# Reading a minibinder's interface with a VapC toxin

The target is a VapC family toxin from a type II toxin-antitoxin system of a Nitrososphaerota archaeon.

Target sequence: MTRRWRFRETGDAKLSLNARSYAFDAGVIFLFYAGVPSVRAFFDRVFAGRASGFVSEVNLAEFYYKTAEKKGVDVAEIQYRQVRGSPLKVVAPDEDTTREAALWKFRNRTLSLADCFAIATWRERAQILLTTDSELAKLKGVKSEYISVP

Starting minibinder, 92 residues: MDEELEEFEEEVEEELEEVVRERLGKKEKKEIKKEVKKFKKKEEPEDGEIIKQQAIFLKIQEKYKSPNIMRYIPGGLEDVKKFVEILERALN

Every structure and binding outcome here is a computer prediction, not a measurement.

The site mixes hydrophobic and charged surfaces. At the start, the binder's loop residue I73 sits among target F32, Y33, F47, Q82 and S86. Binder helix 3 lies along target V75, I78, Q79 and R81, while helices 1 and 4 meet target F47 and A48, and helix 5 reaches target R40.

Each variant is built on, and compared with, the best design so far, called the template.

## Helices 3, 1 and 4

What do F57M and E62A, both in binder helix 3, do?

Prediction: Computed binding goes up, and this variant becomes the template. Position 57 has no lasting target contact either way, and alanine gives up E62's salt bridge to target R81. Elsewhere, binder D47, I51 and Q54 gain contact with target K71, D74 and Q82, respectively. Helix 3 may be settling more closely, though neither substitution can be credited alone.

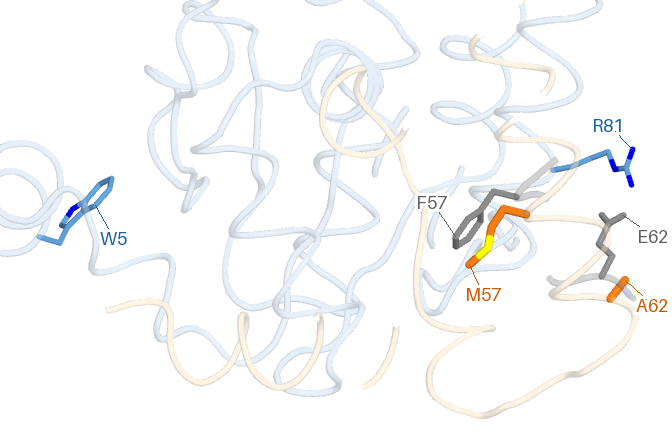
E62A and F57M with target W5 and R81, showing old side chains in gray, new ones in orange and target residues in blue. Each close-up shows one of several predicted models, with close polar atoms joined by dashes; the discussion ignores those that don't recur across predictions.

How about L5Y in helix 1 with M70Y in helix 4?

Prediction: Computed binding drops sharply. Y5 keeps the leucine's contact with target D44 and adds a hydrogen bond, while Y70, like the methionine, only grazes target G85, S86 and P87. Binder E9 gains a salt bridge to target R40, and binder I51 leaves target D74. These mixed changes do not explain so large a fall.

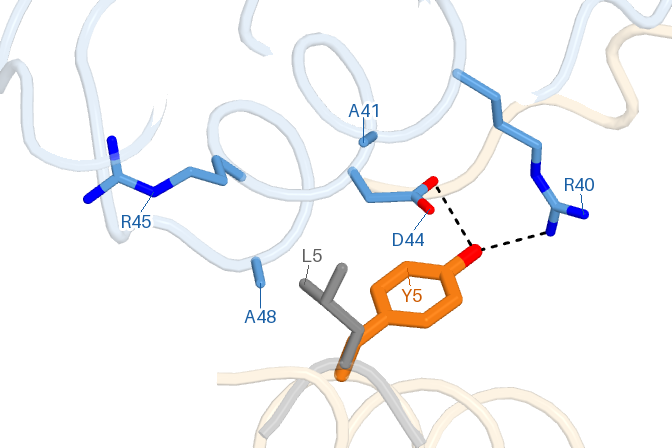
L5Y with target R40, A41, D44, R45 and A48.

What follows from Q54E in helix 3 and R71F in helix 4?

Prediction: Computed binding goes far down, and the binder cannot be placed reliably. In the template, Q54 hydrogen-bonds to target Q79, and R71 to the backbone of target F47. Neither glutamate nor phenylalanine normally offers a side-chain hydrogen-bond donor, which may be the problem.

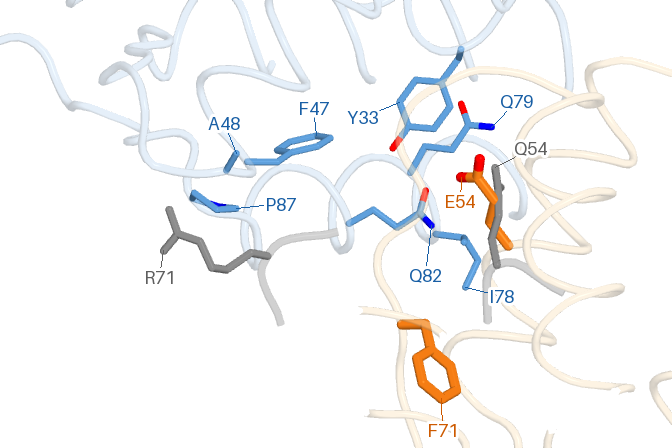
R71F and Q54E, laid onto the template's pose, with target Y33, F47, A48, I78, Q79, Q82 and P87.

What if helix 3 takes I51R and Q54M?

Prediction: There is a large loss of computed binding, with no dependable placement. The template's I51 rests against target D74, V75 and I78. Arginine could in principle pair with that aspartate, but probably suits its hydrophobic neighbors poorly. Methionine also lacks the amide that bonds to target Q79.

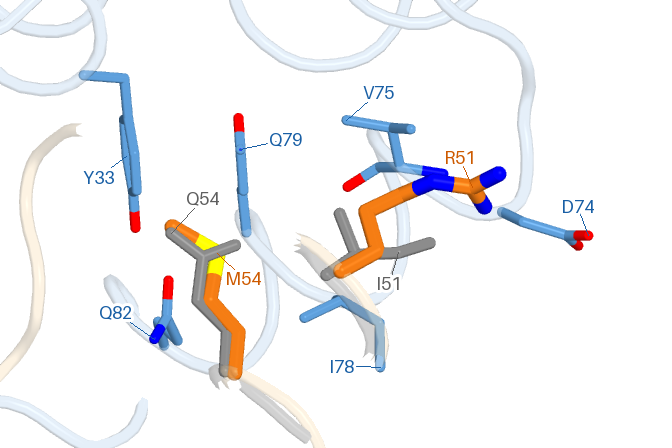
I51R and Q54M, laid onto the template's pose, with target Y33, D74, V75, I78, Q79 and Q82.

## Helix 3 and the loop after helix 4

How does L58D in helix 3 fare alongside G76M in the loop?

Prediction: Computed binding falls steeply, leaving the binder's position uncertain. The template's L58 lies against target I78, R81 and Q82, while G76 skims target F32, Y33 and G35. Aspartate removes a hydrophobic surface, and methionine may crowd the loop. Either could be responsible.

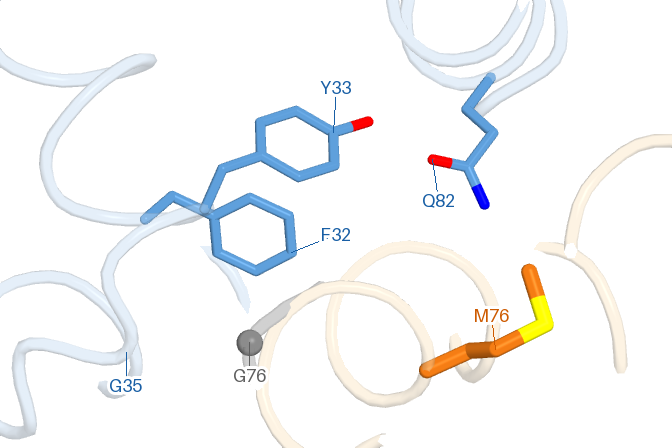
G76M, laid onto the template's pose, with target F32, Y33, G35 and Q82.

And G75A in the loop, with V80I in helix 5?

Prediction: Computed binding ends up much lower. A75 presses against target F32 and Y33, which glycine only brushed, and position 80 still makes no stable target contact. Despite some new contacts elsewhere, helix 3 loses those gained in the first variant. Small additions of bulk may be enough to reseat it.

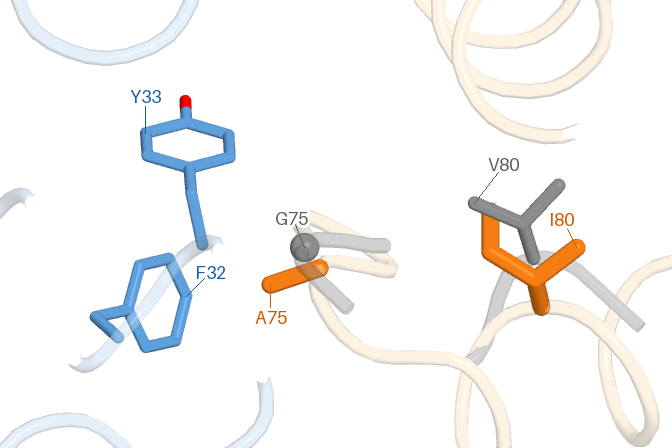
G75A and V80I with target F32 and Y33.

What happens with E4Q in helix 1 and L58F in helix 3?

Prediction: The pair sends computed binding far down. Binder position 4 trades its salt bridge with target R50 for a hydrogen bond. F58 retains target R81 and Q82 but loses I78, and helix 3 again sheds its gains from the first variant. Weaker charge attraction and an ill-fitting ring are both plausible causes.

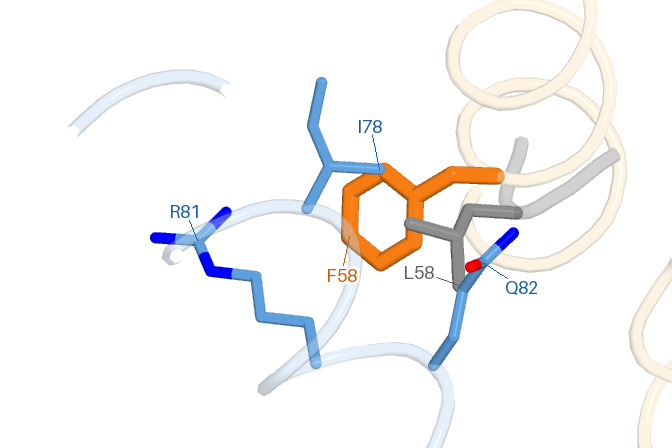
L58F with target I78, R81 and Q82.

Where do M70F in helix 4 and Y72N in the loop lead?

Prediction: To much lower computed binding. F70 makes firmer contact with target S86 than methionine did, while N72 loses the tyrosine's light touch on target R40. The binder shifts, and its L58 comes away from target I78, so the local gain may cost fit elsewhere.

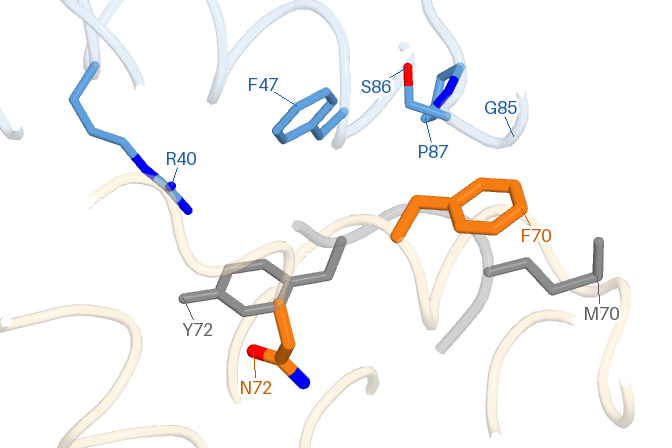
M70F and Y72N with target R40, F47, G85, S86 and P87.

## The aromatic patch and its flanks

What about R71Q in helix 4 and I73Q in the loop?

Prediction: Computed binding plunges, and no trustworthy arrangement emerges. The template's R71 touches target F47 and P87, and its I73 nestles among target F32, Y33, F47, Q82 and S86. A polar amide is probably a poor partner for those rings, although the arginine's loss may also count.

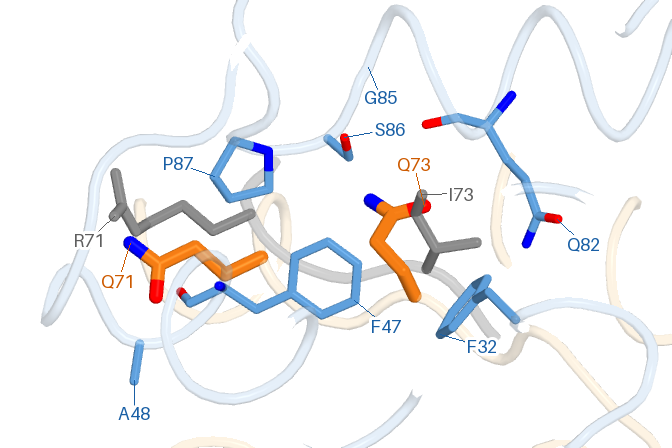
I73Q and R71Q with target F32, F47, A48, Q82, G85, S86 and P87.

How do E9F in helix 1 and I73L in the loop perform?

Prediction: Computed binding rises, and both substitutions enter the template. Binder E9 sat near the similarly negative target D44, whereas F9 lies against target D44, F47 and A48. L73 keeps target F32, Y33, F47 and Q82, but loses S86 and a backbone hydrogen bond to target R40. Relieved repulsion and added packing may explain the gain.

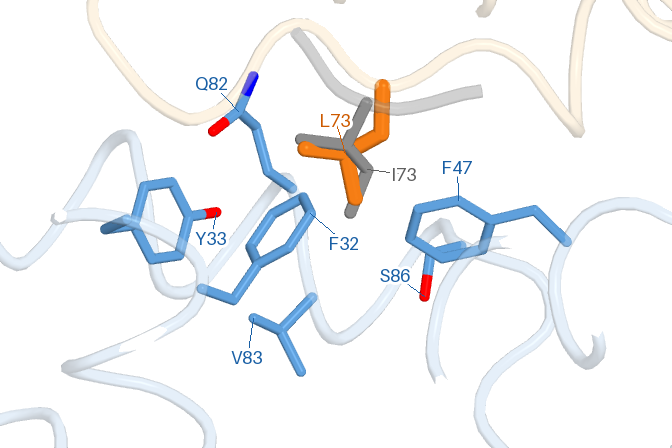
I73L with target F32, Y33, F47, Q82, V83 and S86.

What comes of D47G and L58A in helix 3?

Prediction: Down goes computed binding, by a wide margin, with no reliable placement. Glycine cannot supply D47's salt bridge to target K71, and alanine is probably too short to replace leucine against target I78, R81 and Q82. Glycine also tends to loosen helices.

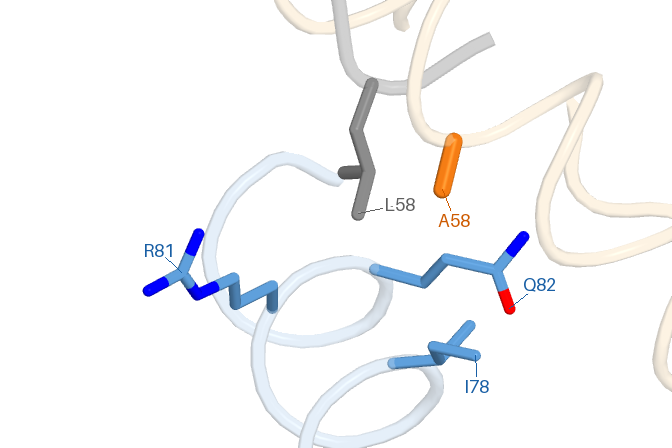
L58A with target I78, R81 and Q82.

What if helix 1 takes F9R while L73I restores the loop's isoleucine?

Prediction: Computed binding goes up, making this the template. R9 exchanges the ring's packing for a salt bridge to target D44, despite nearing the positive target R40. I73 contacts target F32, F47, S86 and P87, giving up Y33 and Q82, and binder L5 gains target R45.

This design differs from the first variant only by E9R, so that substitution accounts for the predicted gain between them. Both phenylalanine and arginine remove a negative charge beside target D44, a likely common benefit.

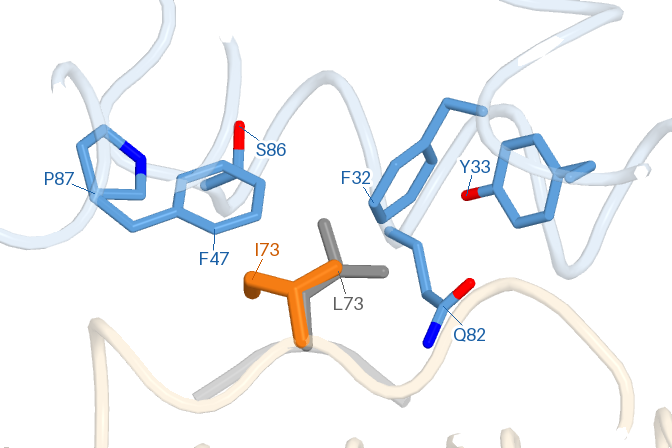
L73I with target F32, Y33, F47, Q82, S86 and P87.

## Helix 4 and the target loop around P87

What is the effect of R71G in helix 4 with D79P in helix 5?

Prediction: Computed binding declines heavily. R71 rested on target P87, which glycine scarcely reaches. P79 touches target R40 but cannot keep the aspartate's salt bridge. Binder G76 gains a backbone hydrogen bond to target Y33, while binder P74 loses its own to target Q82 and I51 leaves target D74. Both new residues could also destabilize their helices.

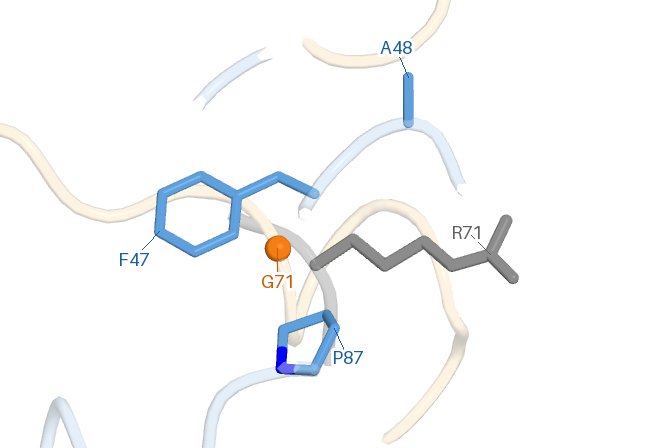
R71G with target F47, A48 and P87.

And R71H with D79R, at the same positions?

Prediction: Computed binding is far below the template's. H71 keeps target P87 and hydrogen-bonds to the backbone of target F47. R79 forms a salt bridge with target D44 instead of R40, but still lies against that arginine. This pairing of like charges may hurt, as may helix 3's lost packing against target K71, D74 and Q82.

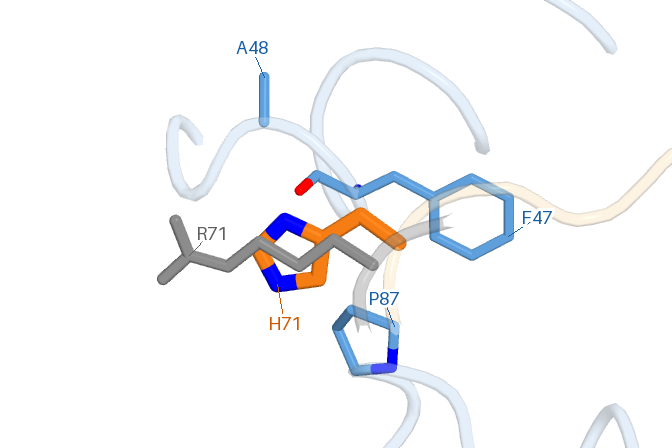
R71H with target F47, A48 and P87.

How does M70L in helix 4 combine with P74D in the loop?

Prediction: A steep fall in computed binding follows, and the binder's placement is unresolved. M70 only skirts target G85, S86 and P87 in the template, whereas the P74 backbone hydrogen-bonds to target Q82. Proline's rigidity may help shape the loop, though its role is not isolated.

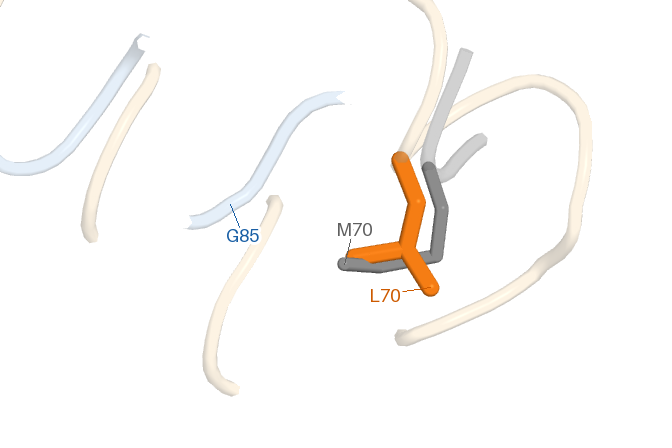
M70L with target G85.

What do D47L in helix 3 and R71D in helix 4 bring?

Prediction: Computed binding goes down a long way. L47 touches target K71 and V75 but forfeits the salt bridge to that lysine. Binder D71 still meets target P87, with its charge reversed. Binder I51 also leaves target D74, and P74 loses its bond to target Q82. The added hydrophobic contact apparently cannot offset these changes.

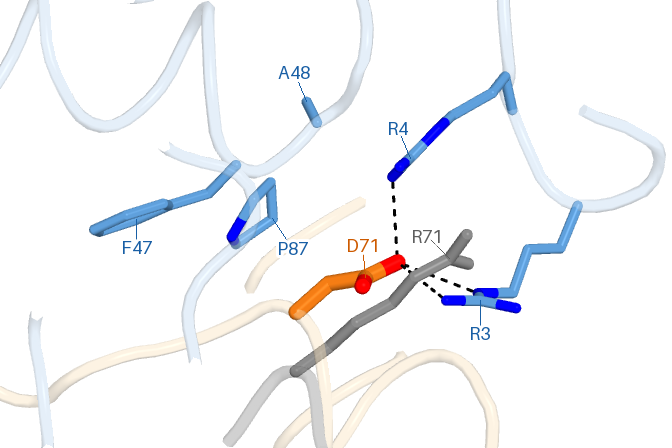
R71D with target R3, R4, F47, A48 and P87.

## The whole interface

The best design is the template left by F9R and L73I. It differs from the start by E9R, F57M and E62A, with far higher computed binding and a confidently modelled interface.

Final sequence: MDEELEEFREEVEEELEEVVRERLGKKEKKEIKKEVKKFKKKEEPEDGEIIKQQAIMLKIQAKYKSPNIMRYIPGGLEDVKKFVEILERALN

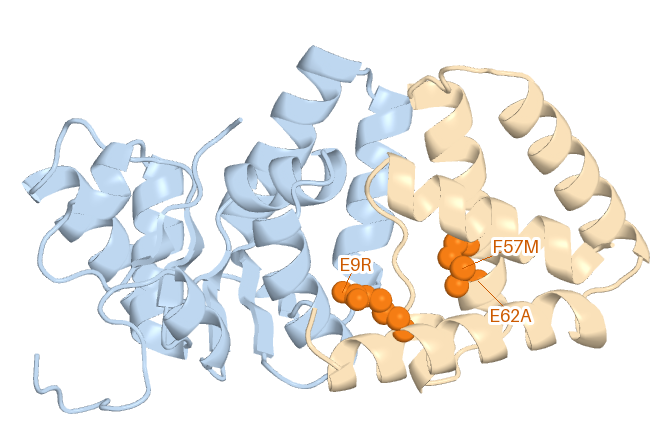
The final complex, with the target pale blue, the binder pale orange and side chains that differ from the start as orange spheres.

The predictions favor a hydrophobic center: isoleucine or leucine at binder position 73 against target F32 and F47, with binder F8 on target F47 and A48. Along helix 3, they favor branched hydrophobic side chains at 51 and 58, and an amide at 54 for target Q79.

Around that center, they favor complementary charges: binder E4, R9, D47 and D79 facing target R50, D44, K71 and R40, respectively. Binder L5 rests on target D44 and R45, R71 on target P87, and P74 bonds to target Q82. The salt bridge from binder position 62 appears dispensable.

The predictions disfavor an acid at binder position 9. More tentatively, since substitutions came in pairs, they discourage polar residues at 51, 58 or 73, resizing L58, enlarging G75 or G76, and replacing M70 or R71. A new local contact is a poor guide when helix 3 loses contacts in exchange.